The starting design was a 118-residue nanobody aimed at chymotrypsin inhibitor-2 from Pooideae grasses. All structures and outcomes here came from computational prediction, and real binding may differ.

Target sequence: MSSVKKKPEGGNTDAAHHHSQKTEWPELVGKSVEEARKVILQDKPEARIIVLPLGTIVTMEYRIDRVRLFVDRLNTIAQVPRVG

Starting nanobody: QVQLVESGGGLVQPGGSLRLSCAASGFTFSDSQMNWYRQVPGQGLEWVTSIDEDGYAYYADSVKGRFTVSRDNPKSTVSLQMNSLKPEDTGVYYCMAAVYGDGVTLHWGQGTQVTVSS

Modelled complex:
Amino acid sequence: MSSVKKKPEGGNTDAAHHHSQKTEWPELVGKSVEEARKVILQDKPEARIIVLPLGTIVTMEYRIDRVRLFVDRLNTIAQVPRVG
Amino acid sequence: QVQLVESGGGLVQPGGSLRLSCAASGFTFSDSQMNWYRQVPGQGLEWVTSIDEDGYAYYADSVKGRFTVSRDNPKSTVSLQMNSLKPEDTGVYYCMAAVYGDGVTLHWGQGTQVTVSS
């Protein structure tokens, strides 16, 4: 009886695939814009960050490179940052 | 001191055009994200457009194809060309700067009135 060892089909997890999967940063609520920008760019170097006052009426347009930061009157992140 | 001064508002008929300008001083303009917001009577503050430090521009759906934002870093100005104006565009238009430095701070101008009416 010969034993046959199946080679695993090579799934490569690369850094680009890993980066594209993070789409929200709940840990940033309550942080400053400066700290949030640093963390987001570390996780998603291509991110285009747009800072908005909380309550701003925005469109439903989705942009995979955009991350909106909604801030309160103290410039603190008030809503979970998300890709879109 | 950071200053943002809007200009170019006025009364215009539907279908007309206006060009708004925002003159900035007191910070490194090329390091800023610049924005236009508007206050429409009976509604909250509405985001209109942003232009980041690299010149990438984003627009609200209601203004796409009609409005164009641009920046002139040597002159420390951001401009908003507003074409095909509608009565719904009536409001006070504010320039806002997100200034990157010792931290990120938001600065607002005093606003300029745009009225679109027959």

With residues numbered sequentially along each chain, the nanobody lay along the target strand running from R48 to P53. In CDR1, binder Q33 rested on target I50 and hydrogen bonded to the backbone of V51. In CDR2, binder D52 and D54 formed salt bridges with target R48, binder E53 paired with target R37, and the binder's S50, Y56 and Y58 lay against target R48 or I50.

From CDR3, Y100 and V104 reached the target's helix, while L106 met target V51. The framework took part too: binder Y37, W47 and W108 covered the strand's far end and the start of the following loop, and binder D61 and K64 sat beside target E61. This design was the first incumbent, the running best against which each mutant was compared.

## Mutant 1: Q33E and V99D

Two acidic side chains went in together. Binder Q33 had touched target I50 and the V51 backbone, while V99, in CDR3, had no consistent target contact.

The pair was disfavored by the calculation, which could not place the mutant reliably. Glutamate lacks glutamine's ability to donate a hydrogen bond and may sit poorly beside a greasy strand, but V99D could also have disturbed CDR3.

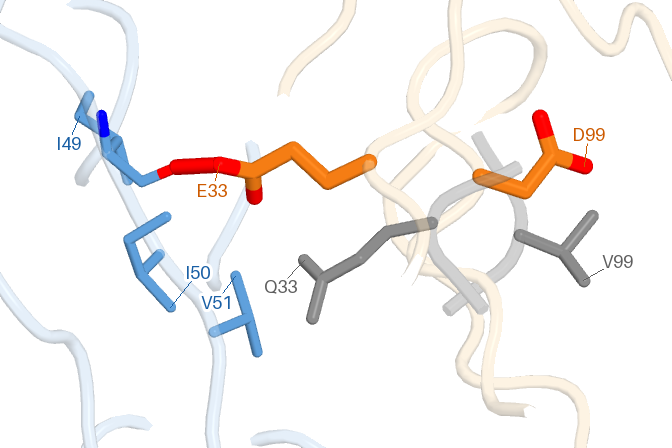
Q33E and V99D near target I49, I50 and V51, with old side chains in gray, new ones in orange and target residues in blue. Here and below, any dashes link polar atoms that lie close in one sampled model; the description keeps to bonds found in a majority of the models.

## Mutant 2: L106T

Binder L106, in CDR3, had leaned against target V51 and was replaced by threonine.

This mutant was expected to be a weaker binder, and no dependable binding arrangement emerged. Threonine is shorter and more polar than leucine, so it probably covered the target's hydrophobic surface less well.

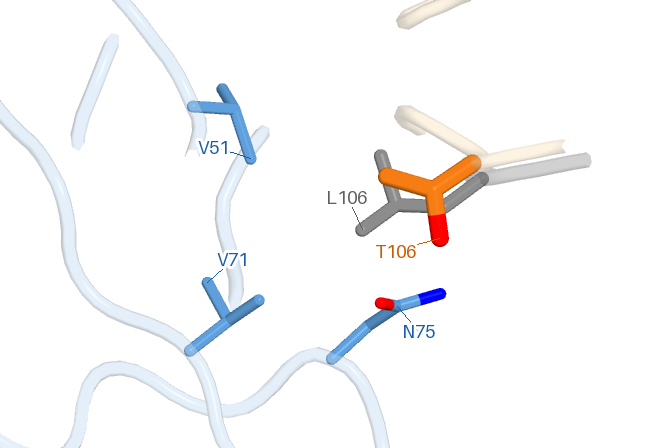
L106T with target V51, V71 and N75.

## Mutant 3: Y56E

In CDR2, Y56 had both lain against target R48 and hydrogen bonded to it. Here it became glutamate.

The calculation rated the mutant about level with the incumbent, so the substitution was not kept. Binder E56 formed a salt bridge with target R63, while binder S50 lost touch with target I50 and binder Y58 with target R48. A new charge pair in this arginine-rich area plausibly offset the lost packing.

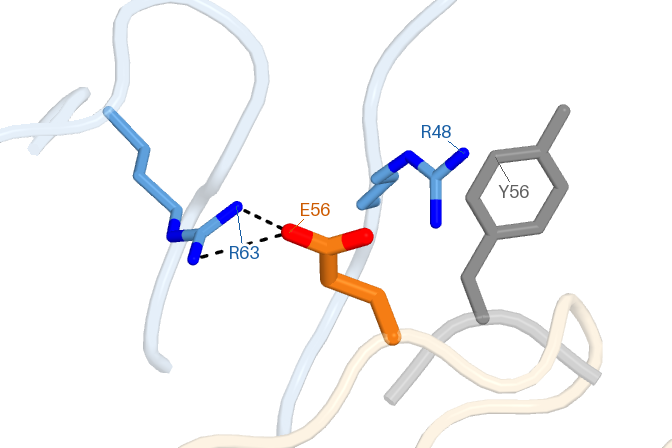
Y56E with target R48 and R63.

## Mutant 4: T105Y

T105, a CDR3 residue that only grazed target N75, was exchanged for tyrosine.

In silico, performance hardly moved, and the incumbent stayed. The tyrosine also just skimmed N75, suggesting that its ring had little to bury itself against. Binder L106 gained contact with target P53, but binder W47 came away from target L52 and binder Y58 from target R48.

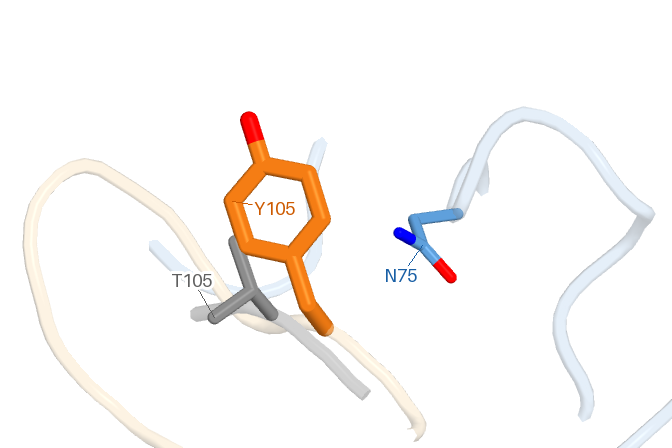
T105Y beside target N75.

## Mutant 5: Q33R

This time Q33, with its contacts to target I50 and the V51 backbone, was changed alone, to arginine.

The mutant underperformed in silico, and its position on the target was uncertain. Arginine can donate hydrogen bonds, but it is longer than glutamine and charged. Together with the glutamate mutant, this suggested that the site suited a neutral amide of just the right reach.

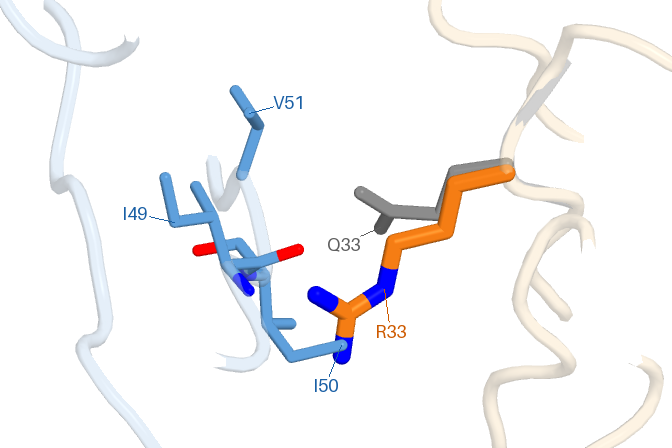
Q33R, laid onto the incumbent's pose, with target I49, I50 and V51.

## Mutant 6: Y56K and D102S

Lysine replaced binder Y56, a partner of target R48, and serine replaced D102, which had brushed target E34 from CDR3.

Weaker binding was expected, with no trustworthy model of the complex. Since glutamate had been tolerated at binder position 56, repulsion between lysine and the target's arginines was a reasonable suspect, although this mutant could not separate the two substitutions.

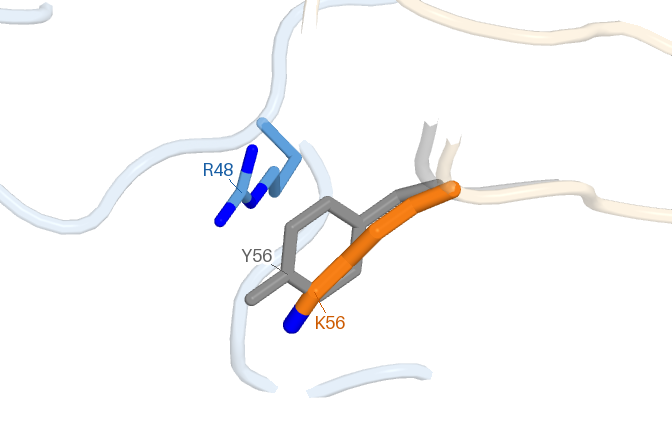
Y56K, superimposed on the incumbent's pose, beside target R48.

## Mutant 7: S50K and G103S

Binder S50 had sat against target I50, and G103 in CDR3 had made only glancing contact with target E34. They became lysine and serine, respectively.

The calculation disfavored the combination and settled on no clear pose. A charged amine is a poor partner for isoleucine, especially with target R48 nearby. Removing a glycine may also have restricted the shapes open to CDR3.

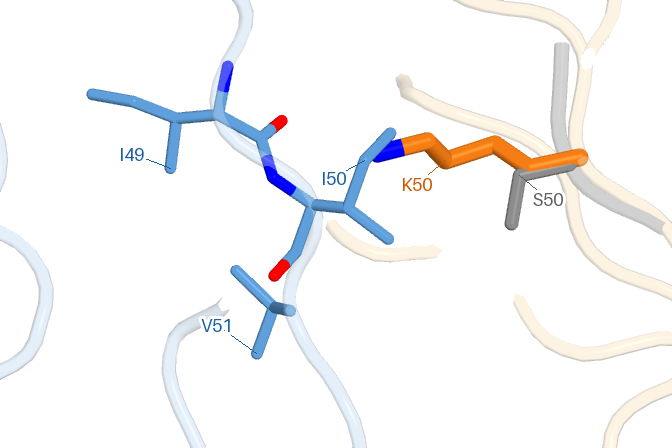
S50K, placed on the incumbent's pose, with target I49, I50 and V51.

## Mutant 8: Q33V and Y58K

Valine took the place of Q33, the binder's link to target I50 and the V51 backbone. Lysine replaced Y58, whose ring had spanned target R48 and I50.

This pair was predicted to bind more weakly and could not be docked with confidence. Either change might explain that: valine's side chain cannot hydrogen bond, and lysine traded a broad ring for a positive charge among target arginines.

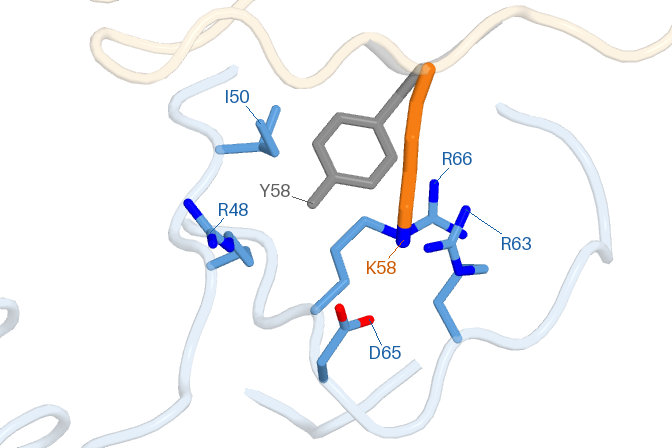
Y58K, overlaid on the incumbent's pose, with target R48, I50, R63, D65 and R66.

## Mutant 9: M96I

M96, at the base of CDR3, had only lightly touched target V51. It was switched to isoleucine.

The substitution underperformed in silico and left the binding mode unresolved. So faint a contact did not explain the result. Possibly the stiffer, branched isoleucine fitted less well among the binder's own side chains.

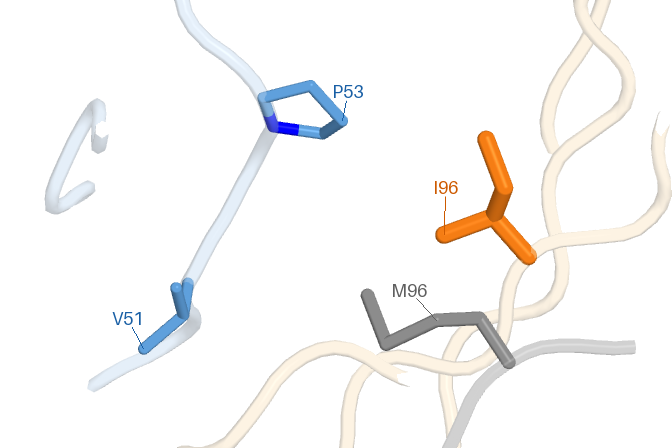
M96I with target V51 and P53.

## Mutant 10: Y59F

This substitution removed the hydroxyl from Y59, a CDR2 residue at the very edge of contact with target E61.

It was neither favored nor disfavored, and the incumbent remained. The phenylalanine only brushed target T59 and E61, while binder L106 picked up target P53. The hydroxyl seemed to matter little to the interface.

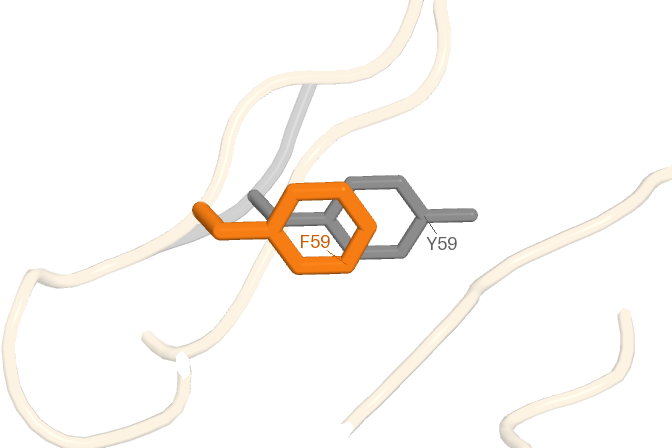
Y59F, with no target residue close enough to be drawn.

## Mutant 11: D54Q

Binder D54, which formed a salt bridge with target R48, became a neutral glutamine.

Predicted binding was essentially unchanged, and the substitution was set aside. Q54 hydrogen bonded to the same arginine, so a polar partner appeared to be enough here, perhaps because binder D52 still supplied a negative charge.

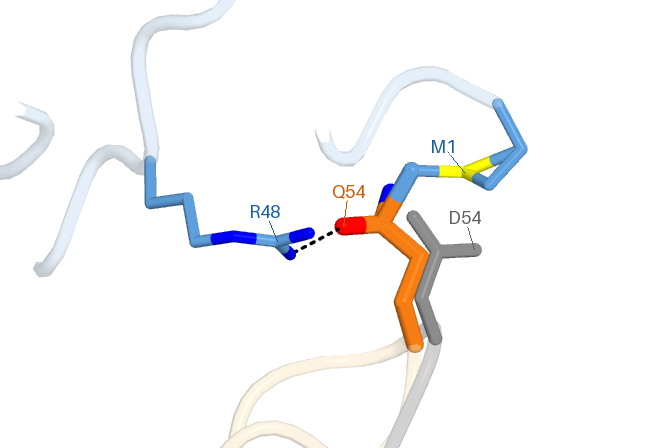
D54Q with target M1 and R48.

## Mutant 12: D52N and D102S

D52, the binder's other salt bridge to target R48, became asparagine. Alongside it, D102 again became serine, having only grazed target E34.

The mutant roughly matched the incumbent in silico and did not replace it. N52 retained only a marginal contact with R48, and S102 remained peripheral. Binder E53 lost its salt bridge to target R37, while framework E46 gained contact with target I57. The charge at binder position 52 looked dispensable, and the tolerance of D102S here pointed further toward Y56K as the trouble in mutant 6.

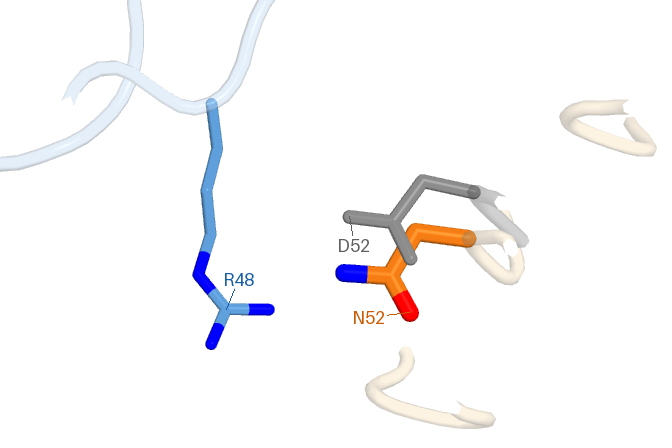
D52N beside target R48.

## Mutant 13: E53D and Y56K

Binder E53, paired with R37 on the target's helix, was shortened to aspartate. Y56, which lay on target R48, was changed to lysine.

The calculation disfavored this mutant and gave no reliable placement. Aspartate may have fallen short of R37, but mutant 12 had lost that bridge without an overall penalty. The lysine, shared with mutant 6, was the likelier cause, though it was never tested alone.

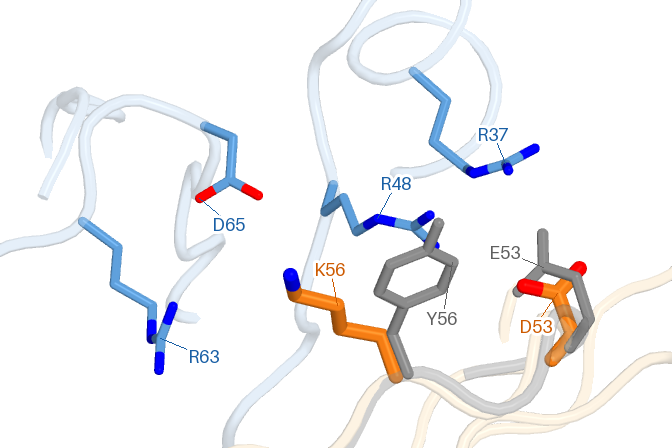
Y56K and E53D with target R37, R48, R63 and D65.

## Mutant 14: D52G and Y100F

Glycine replaced binder D52, removing a side chain that had paired with target R48. In CDR3, Y100, which rested on target R37, became phenylalanine.

The mutant was expected to be a stronger binder and became the incumbent, carrying both substitutions forward. G52 made no lasting target contact, and F100 stayed on R37. In the framework, E46 met target I57 and D61 gained a backbone hydrogen bond to target T59, while K64 lost its salt bridge with target E61. Glycine may have let CDR2 settle differently, or the less polar ring may have been easier to bury, but neither could be credited alone.

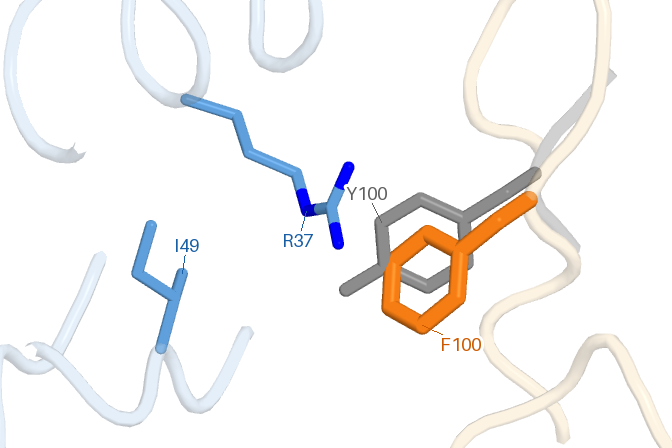
Y100F with target R37 and I49.

## Mutant 15: S50W

On the new incumbent, the small CDR2 residue S50, which touched target I50, was enlarged to tryptophan.

The calculation favored it, and S50W was carried forward. W50 met the same isoleucine, probably covering much more of it than serine could. The earlier lysine mutant was consistent with this site preferring hydrophobic bulk to charge, although it had been built on a different background and included a second change.

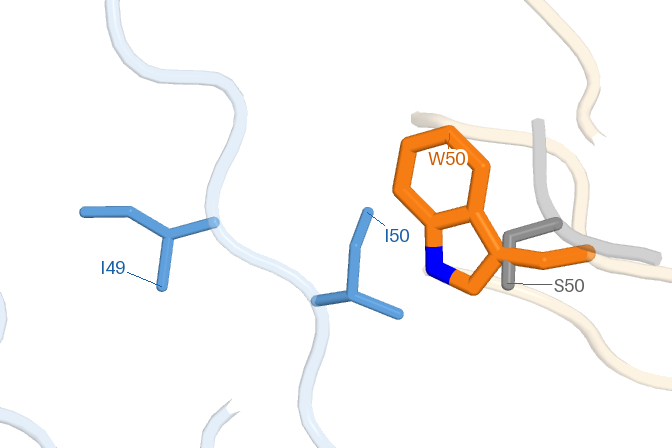
S50W with target I49 and I50.

## Mutant 16: D54W

Tryptophan was next tried in place of binder D54, which still formed a salt bridge with target R48.

This mutant underperformed the incumbent by a wide margin in silico, with no credible pose. Glutamine had kept a polar link to R48, whereas the bulky ring probably could not and may have crowded the loop. With D52 already gone, losing this acid may also have cost more than before.

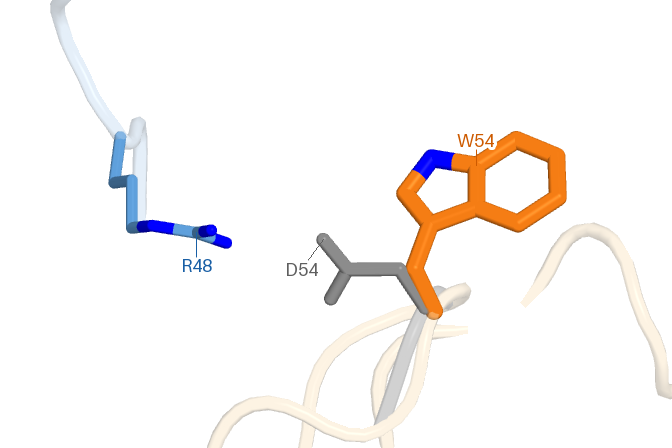
D54W, laid onto the incumbent's pose, beside target R48.

## Mutant 17: L106F

Binder L106, which in the incumbent rested on target P53, became phenylalanine.

The mutant was expected to be a much stronger binder and took over as the incumbent. F106 lay across target V51, L52, P53 and V71. Binder F100 and V104 also gained contact with V51, and binder A60 with target T59, while binder V104 left target V33 and binder Y37 left P53. The ring appeared to fill a hydrophobic patch that leucine only partly covered, which also fitted the poor showing of threonine.

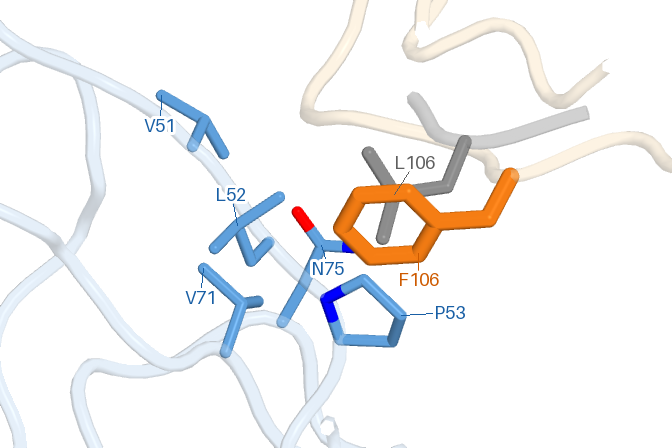
L106F with target V51, L52, P53, V71 and N75.

## What the target wants

Mutant 17 was the best design overall. It combined S50W, D52G, Y100F and L106F, had a confidently modelled interface, and was expected to be a far stronger binder than the starting nanobody.

Final nanobody: QVQLVESGGGLVQPGGSLRLSCAASGFTFSDSQMNWYRQVPGQGLEWVTWIGEDGYAYYADSVKGRFTVSRDNPKSTVSLQMNSLKPEDTGVYYCMAAVFGDGVTFHWGQGTQVTVSS

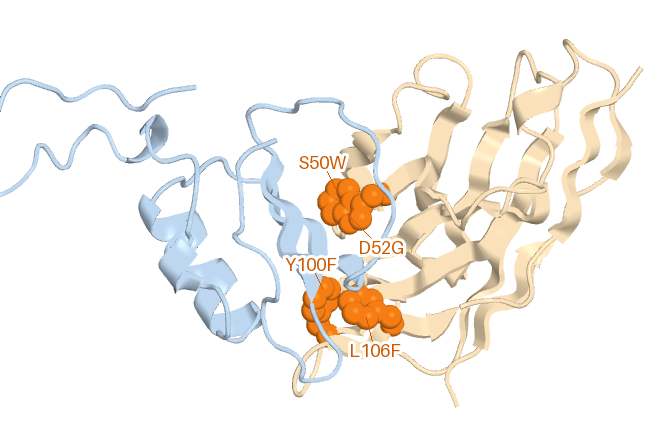
The final complex, with the target in pale blue, the binder in pale orange and side chains that differ from the start as orange spheres.

Above all, the predictions favored hydrophobic cover for the target's strand from I50 to P53 and the neighboring V71. Large aromatic side chains at binder positions 50 and 106 each helped on their own, with M96, F100 and V104 completing the cover. Binder Y37 and W47 held the adjoining loop at target T56 and I57.

The calculation also favored keeping binder Q33, whose neutral amide ended up hydrogen bonded to the backbone of target I49 and V51. Around target R48, it accepted an acid or amide at binder position 54 and tyrosine or glutamate at 56, with binder Y58 spread over target R48, I50, R63 and R66. Salt bridges from binder positions 52, 53 and 64 were absent from the best design and seemed optional.

The changes to avoid, by these predictions, were a small polar residue at binder position 106, isoleucine at 96, tryptophan at 54 and replacement of Q33. Lysine at binder positions 50, 56 or 58, near the target's arginines, also appeared only in disfavored mutants, though always alongside another substitution.